Interviewer: The target is a bacterial STAS domain-containing protein: MQVNKSESKWLVVIEDQDNKLGLINMIRHLDKVVSELEMSKIPNLLLEIDLAKLNSANSELIAKFVELQSILVRTDGRLNVINANPELKSSFDVVMLDKIIPIQYVGQEDPGEDGYAYDDYELPDDGDDE

The starting design is an antibody Fv, numbered sequentially along each chain: VH: EVKLVESGGGLVKLGGSLKLSCAASGFTLSDYQMSWVRQTPEKRLELVAAINKDGSKTYYPDTVKGLFTISRDNAKNTLYLQMSRLKSEDTALYYCTRGGEGILGIRDYDYWGQGTSVTVSS VL: DIVLTQSTSSLSASLGDRVTITCRASQDVLIAISWYQQRPDGTVKLLIYYLAFLESGVPSRFSGSGSGTDYSLTITNLEQEDIATYFCQQNLPGPPITFGGGTKLEIK

Structure prediction before any mutation:
Amino acid sequence: MQVNKSESKWLVVIEDQDNKLGLINMIRHLDKVVSELEMSKIPNLLLEIDLAKLNSANSELIAKFVELQSILVRTDGRLNVINANPELKSSFDVVMLDKIIPIQYVGQEDPGEDGYAYDDYELPDDGDDE
Amino acid sequence: EVKLVESGGGLVKLGGSLKLSCAASGFTLSDYQMSWVRQTPEKRLELVAAINKDGSKTYYPDTVKGLFTISRDNAKNTLYLQMSRLKSEDTALYYCTRGGEGILGIRDYDYWGQGTSVTVSS
Amino acid sequence: DIVLTQSTSSLSASLGDRVTITCRASQDVLIAISWYQQRPDGTVKLLIYYLAFLESGVPSRFSGSGSGTDYSLTITNLEQEDIATYFCQQNLPGPPITFGGGTKLEIK
């Protein structure tokens, strides 16, 4: 995992070695980024995470993205995910991640405003009423 | 300012019936999913009914299905809970709650009333 | 139904302290966790939604974290107004919404 820092932009790049070491090691490195951002409180920071090399995601990794975004928005910054493999979309859609973090998938310019439903399907399933 | 005011609670005999009301102000009720959440004497929170924006779909847990009925009158900005065949286990503080809004408000309860107390006596 | 367990029912701390309140789910809830504050007068407020986002007006000394089955609420620099009971809630799509049993926070 590389972290490239400039005045108002940080770029986190997932590398092929990160996949071999597994999600646990990626998450451990992101914990350090979380801690650094909490301490530094850099205003108006753009954090981009380049997922071009990421093969799979789990809920723990997704939780780190959510934690980073929540820290960044408190200081008027933002998190963007770029170059995501389209195969990750189902994992991210289960938790509606792209409602809170802009995600650019490979071969897609800007996700834009997708129509996420806030409709009646948000009620719990009540099972069979037969 | 968003405000939810419950009413209609009180002391009721075992097997009795009671209808709770929740008057909403500061927002348009028809834009929101609404729910009733109760707090037992043991301080546990339980969802007991939910209703979608137009009232066409409802949810009840098994513990109250067939006994409680949630309804809404969007023209009066009012939510209701009809309770029937009340048991001692239904003794609780009943909160009216509003479903969340915006890009992140899927199944959270962003506003709660002060609650109305229901006591079921033997 | 998904059971949420807050193993600590009551805790006591001093002003200025850091406390952590835990919430364990009976199955993976995919970060679909929210936290509520119930003040002694019975008023309930949403504090944290979607794992870690602060509801409007909530101080930054509150934070949420976790994944899978294990979640927590952290409060730093405790203030007098933080005397309350804190509840976790899972809102995983599909199963019924459920709440934890609550953790009552008192300040010495």
């Amino acid at each position: 995992m590389q972290v490239n820092k400039s005045e108002s932009k940080w770029l986190v790049v997932i590398e092929d070695q990160d996949n071999k070491l597994g999600l646990i090691n990626m998450i451990r490195h992101l914990d350090k980024v979380v801690s650094e951002l909490e301490m530094s409180k850099i205003p108006n920071l753009l954090l981009e995470i380049d997922l071009a090399k990421l093969n799979s995601a789990n809920s723990e990794l997704i939780a780190k993205f959510v934690e980073l975004q929540s820290i960044l928005v408190r200081t008027d910054g933002r998190l963007n995910v770029i170059n995501a493999n389209p195969e990750l979309k189902s994992s991210f859609d289960v938790v509606m991640l792209d409602k809170i973090i802009p995600i650019q998938y490979v071969g897609q310019e800007d996700p834009g405003e997708d129509g996420y439903a806030y409709d009646d399907y948000e009620l719990p399933d009540d099972g069979d009423d037969e | 300012e968003v405000k939810l005011v419950e009413s209609g609670g009180g002391l009721v005999k075992l097997g009795g019936s009671l209808k709770l009301s929740c008057a909403a102000s500061g927002f348009t009720l028809s834009d929101y999913q609404m729910s009733w959440v109760r707090q037992t004497p043991e301080k546990r929170l339980e969802l007991v009914a939910a209703i979608n924006k137009d009232g066409s779909k409802t949810y009840y847990p098994d513990t109250v299905k067939g006994l409680f009925t949630i309804s809404r009158d969007n023209a009066k900005n009012t939510l209701y809970l009809q309770m029937s065949r009340l048991k001692s286990e239904d003794t609780a503080l009943y909160y009216c709650t509003r479903g969340g809004e915006g890009i992140l408000g899927i199944r959270d309860y962003d506003y709660w009333g002060q609650g109305t107390s229901v006591t079921v006596s033997s | 139904d998904i059971v949420l367990t807050q193993s600590t029912s009551s805790l006591s701390a001093s002003l200025g302290d850091r406390v952590t309140i835990t919430c364990r789910a009976s199955q993976d809830v995919l970060i679909a966790i929210s936290w509520y504050q119930q003040r002694p007068d019975g008023t309930v407020k949403l504090l944290i939604y979607y794992l870690a986002f602060l509801e409007s007006g909530v101080p930054s000394r509150f934070s949420g974290s976790g994944s899978g089955t294990d979640y927590s609420l952290t409060i730093t620099n405790l203030e007098q107004e933080d005397i309350a009971t804190y509840f976790c809630q899972q809102n995983l799509p599909g199963p019924p919404i459920t709440f934890g049993g609550g953790t009552k926070l008192e300040i010495k």

How does it sit?

Designer: The light chain lies against the target's helices, with light Y50, L51 and F53 around target V66. The heavy chain reaches target K99 and I100 and follows an acidic loop from D120 to D126. Every structure and binding effect here is a computed prediction, not a measurement.

Interviewer: With that as the reference, does binding survive heavy G102→A/light I97→V intact?

Designer: Yes, it is predicted to be about the same. Heavy G102 only grazes target Y118, and alanine makes no steady contact. Either light residue just brushes target P124. Heavy K57 leaves target L123 at no evident cost, and the reference stays.

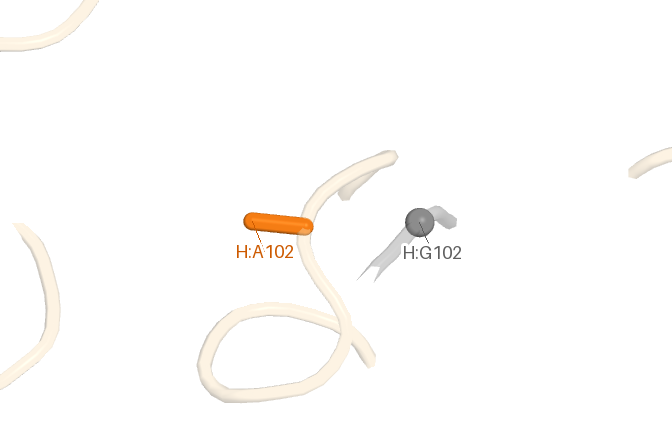
Heavy G102→A, with no target residue near enough to draw; close-ups show old side chains gray, new ones orange and target residues blue. Each close-up shows one of several predicted models, with close polar atoms joined by dashes; the discussion ignores those that don't recur across predictions.

Interviewer: Is heavy Y59→S/light Y50→F/light A52→P a poorer binder?

Designer: Yes, far poorer in the prediction, with no reliable pose. In the reference, heavy Y59 rests on target P124 and D126, light Y50 hydrogen-bonds to target V95's backbone, and light A52 meets target E67. Losing a ring, losing a hydroxyl or stiffening the backbone could each be responsible.

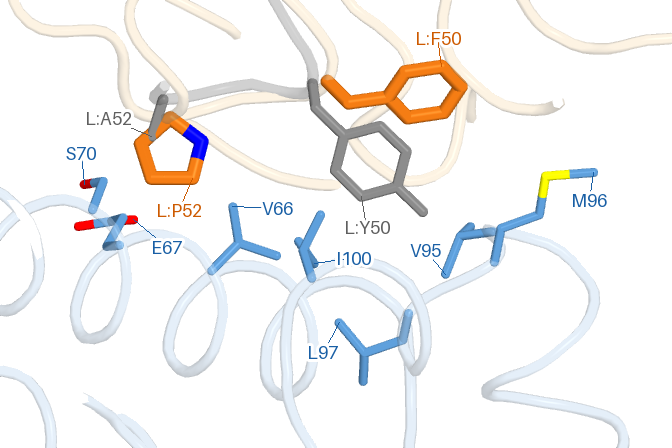
Light Y50→F/A52→P laid onto the earlier pose, near target V66, E67 and V95.

Interviewer: Tell me if heavy I51→V/K57→Y compromises binding.

Designer: Yes, predicted binding weakens, and the placement becomes uncertain. Heavy I51 grazes target L123, while heavy K57 lies against it. Removing a positive charge beside an acidic loop may hurt, but neither swap is isolated.

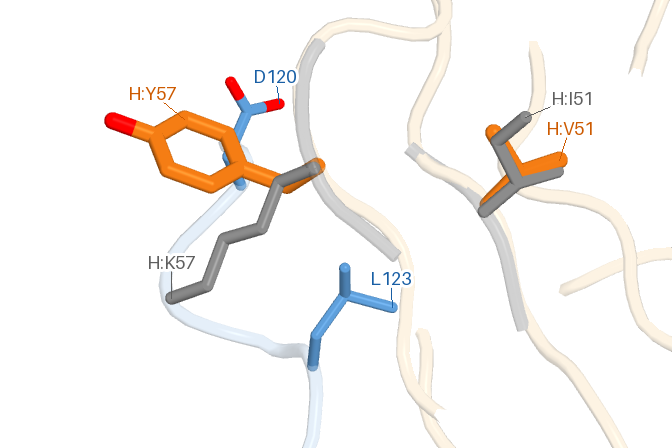
Heavy I51→V/K57→Y laid onto the earlier pose, near target D120 and L123.

Interviewer: Does binding come through light D28→Y intact?

Designer: No, it is expected to weaken, and no dependable pose emerges. The aspartate hardly reaches target S59, so the contacts don't explain it.

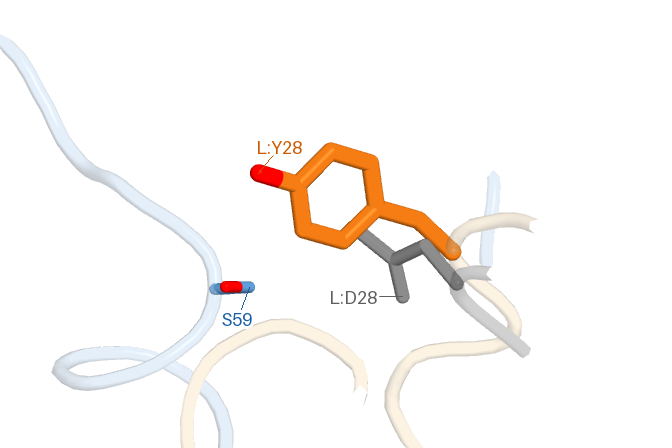
Light D28→Y beside target S59.

Interviewer: Is heavy I103→L a poorer binder than the reference?

Designer: No, it is modelled as equivalent. Isoleucine presses on target K99, whereas leucine only skims K99 and Y118. That packing seems dispensable here, but the reference keeps isoleucine.

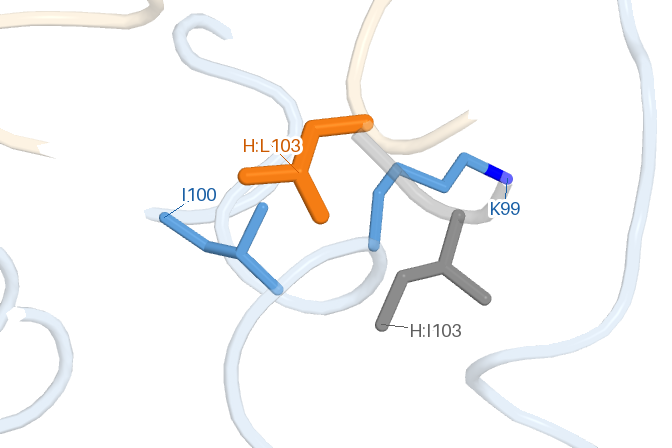
Heavy I103→L near target K99 and I100, with the old binder laid onto the new pose.

Interviewer: Tell me whether light A52→G/G94→R compromises binding.

Designer: It does, by prediction, leaving the pose unresolved. Glycine removes the methyl that meets target E67. Arginine adds bulk where light G94 grazes target P124 and D125. Either could be the cause.

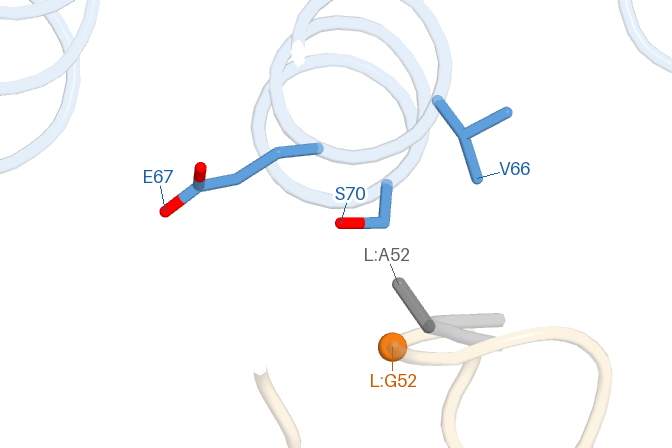
Light A52→G near target V66, E67 and S70.

Interviewer: Does binding survive heavy L104→P/G105→E/I106→G?

Designer: Yes, and it is predicted to improve, so this becomes the reference. Heavy 104 moves from target I100 to M96 and Y121. Heavy 106 gives up target E122, heavy Q33 leaves target L123, and the new glutamate sits near the like charge of target D120. Proline and glycine may reshape the loop enough to outweigh those costs, though the credit belongs to the set.

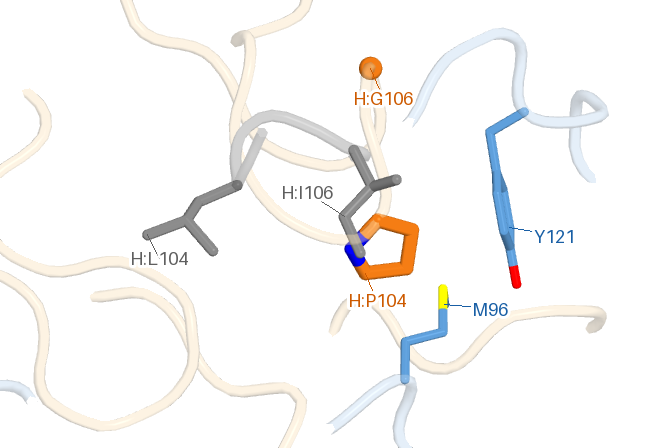
Heavy L104→P/I106→G near target M96 and Y121, with the old binder laid onto the new pose.

Interviewer: Is heavy P104→G/light A52→I a poorer binder?

Designer: Yes, predicted to be much poorer, with no trustworthy pose. Glycine removes the ring resting on target M96 and Y121, and isoleucine may crowd target E67. This step can't separate them.

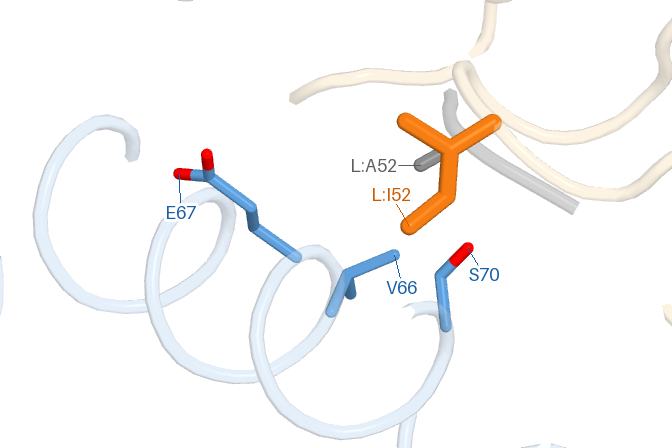
Light A52→I near target V66, E67 and S70.

Interviewer: Tell me if light A32→F compromises binding.

Designer: It doesn't; it strengthens predicted binding and is carried forward. Alanine has no steady contact, while phenylalanine reaches target V95 and M96, and light I31 now meets V95 too. The ring probably fills an empty space over these hydrophobic side chains.

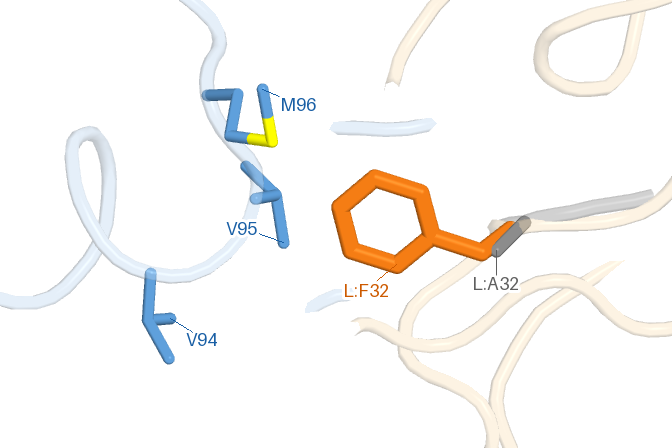
Light A32→F near target V94, V95 and M96.

Interviewer: Does binding survive light F32→M/A52→P intact?

Designer: No, computed binding drops sharply, and the pose is uncertain. Methionine replaces the flat ring on target V95 and M96. Light A52's backbone hydrogen-bonds to target S70 in this reference, and proline, lacking an amide hydrogen, could disrupt that.

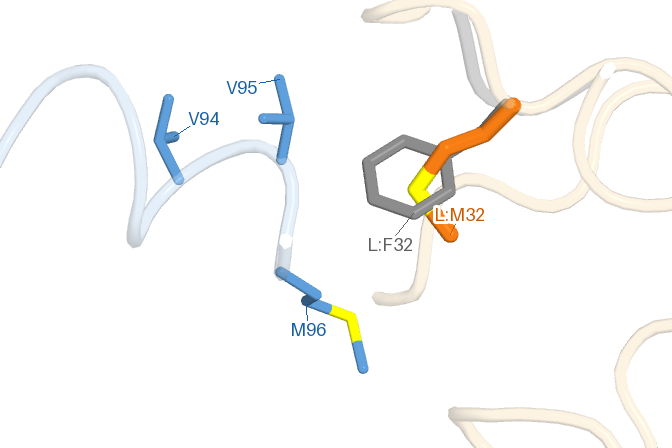
Light F32→M laid onto the earlier pose, near target V94, V95 and M96.

Interviewer: Is heavy N52→R/heavy P104→D/light F53→L a poorer binder?

Designer: Yes, far poorer as modelled. Arginine keeps target L123 and adds a salt bridge to E122, and heavy K65 and R107 gain contacts. But aspartate loses target M96, and leucine holds target V66 and I100 while dropping Q69, S70 and V73. The lost packing plausibly outweighs the gains.

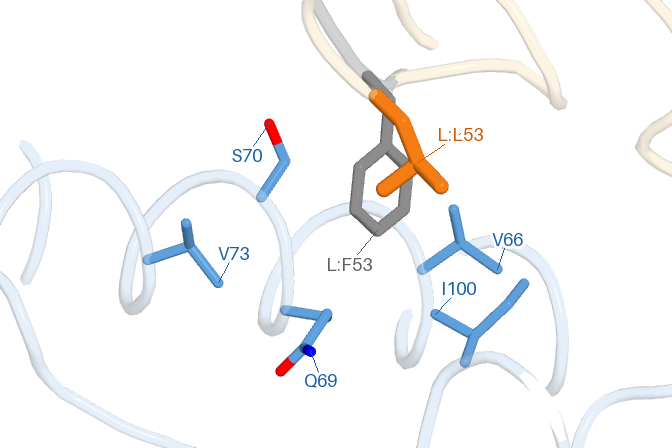
Light F53→L near target V66, Q69, S70, V73 and I100.

Interviewer: Tell me if heavy D54→S/heavy Y59→T/light P95→Q compromises binding.

Designer: No, predicted binding holds, although the pose shifts. Serine gains a hydrogen bond to target D126, threonine trades target P124 and D126 for L123, and glutamine grazes target Y121 instead of P124. This loop seems to allow alternative arrangements. The reference is unchanged.

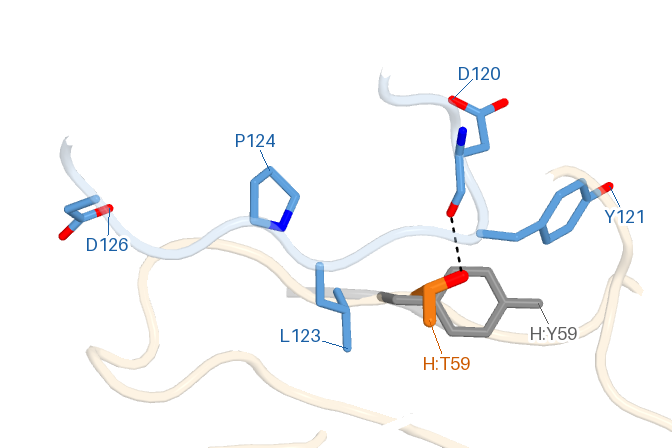
Heavy Y59→T near target L123, P124 and D126.

Interviewer: Does binding survive heavy E105→G/light P95→K?

Designer: No, it is predicted to weaken greatly. Both positions touch the target only faintly before and after. Elsewhere, heavy Y59 loses target D126 and light F53 loses target V73. Altered loop shapes might loosen the fit, but the local contacts explain little.

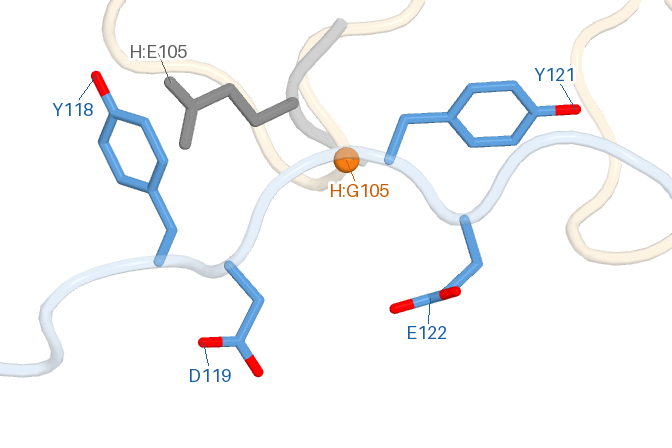
Heavy E105→G near target Y118, D119, Y121 and E122.

Interviewer: Is light V29→I/G94→N a poorer binder?

Designer: No, it is a better predicted binder and becomes the reference. Light 29 has no steady contact either way, and light 94 exchanges a backbone hydrogen bond with target D125 for glancing contact with P124 and D125. Heavy E105 now rests against target Y118 and hydrogen-bonds to it. Any benefit looks indirect, and neither swap can claim it alone.

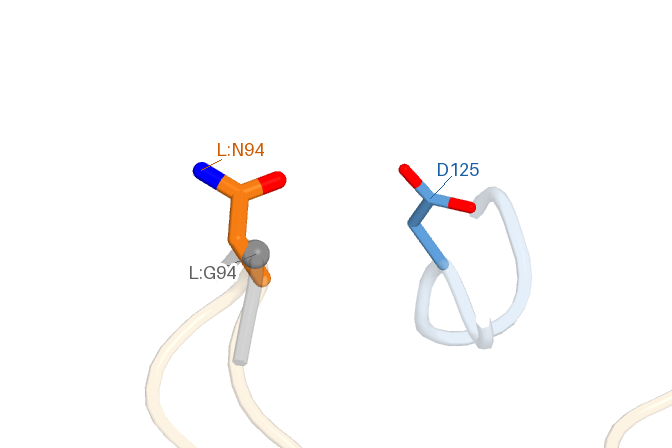
Light G94→N beside target D125.

Interviewer: Tell me whether light P96→K compromises binding.

Designer: No, modelled binding is intact. Proline brushes target P124, and lysine finds no steady partner. Heavy E105 loses target Y118, so that contact probably isn't essential. The reference stands.

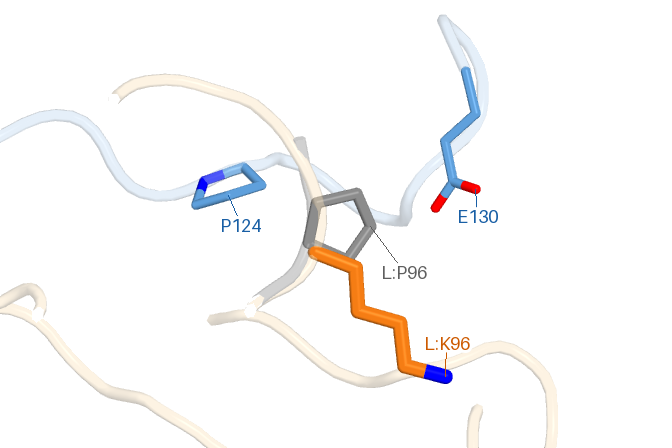
Light P96→K near target P124 and E130.

Interviewer: Does binding survive heavy N52→K/light I31→L intact?

Designer: Yes, it is expected to stay level, so neither swap is kept. Lysine lies on target L123 as asparagine does. Leucine retains target A63 and V95 and adds I62, while heavy E105 again leaves target Y118.

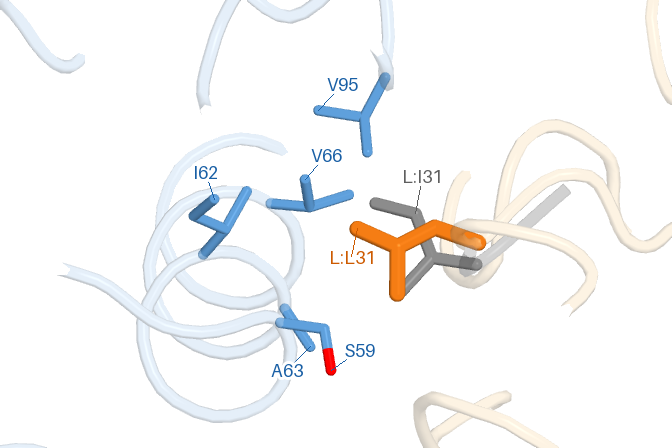
Light I31→L near target I62, A63 and V95.

Interviewer: Is heavy K53→N a poorer binder?

Designer: No, an equivalent one by prediction, and it isn't adopted. Lysine only skims target Y118, and asparagine makes no steady contact. Heavy E105's bond to Y118 goes too, without evident cost.

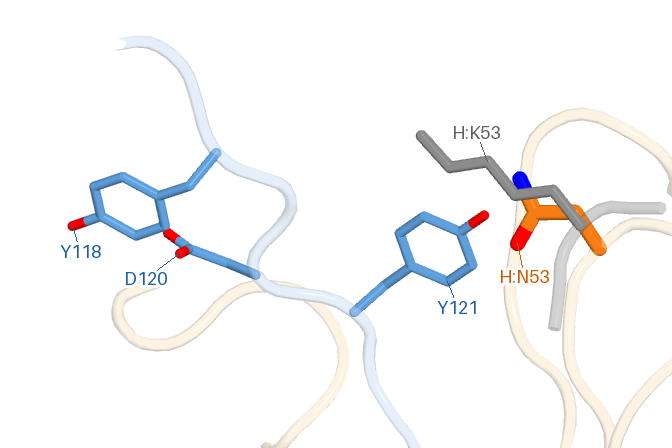
Heavy K53→N near target Y118, D120 and Y121.

Interviewer: Which design is best overall?

Designer: The one carrying heavy L104→P/G105→E/I106→G and light V29→I/A32→F/G94→N. It is predicted to bind far better than the start, with a confidently modelled interface: VH: EVKLVESGGGLVKLGGSLKLSCAASGFTLSDYQMSWVRQTPEKRLELVAAINKDGSKTYYPDTVKGLFTISRDNAKNTLYLQMSRLKSEDTALYYCTRGGEGIPEGRDYDYWGQGTSVTVSS VL: DIVLTQSTSSLSASLGDRVTITCRASQDILIFISWYQQRPDGTVKLLIYYLAFLESGVPSRFSGSGSGTDYSLTITNLEQEDIATYFCQQNLPNPPITFGGGTKLEIK

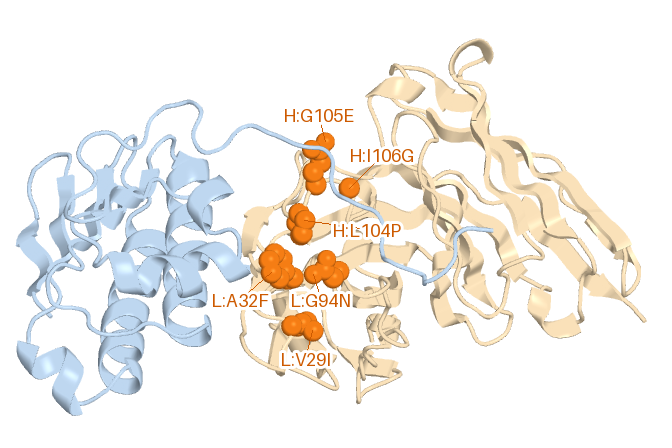
The final complex, target pale blue and binder pale orange, with side chains that differ from the start as orange spheres.

Interviewer: What does this target want from a binder?

Designer: The predictions favor hydrophobic cover over target V66, V95, M96 and I100. An aromatic ring at light 32 has the clearest support, since that swap helps on its own. Light Y50 adds packing and a hydrogen bond to target V95's backbone, and light F53 spreads across the helix from target V66 to V73. Heavy P104 covers target M96, while light 31 and heavy 103 accept isoleucine or leucine.

Along the acidic loop, the favored design pairs heavy K57 with target E122 and heavy K65 with target D126, and lays heavy Y59 on target P124. Yet adding positive charge there is not enough by itself.

Avoid tyrosine at light 28. Be wary of replacing light A52, heavy P104 or the light-chain aromatics, or of undoing heavy E105. Each such variant is predicted to bind worse, though always with other swaps alongside.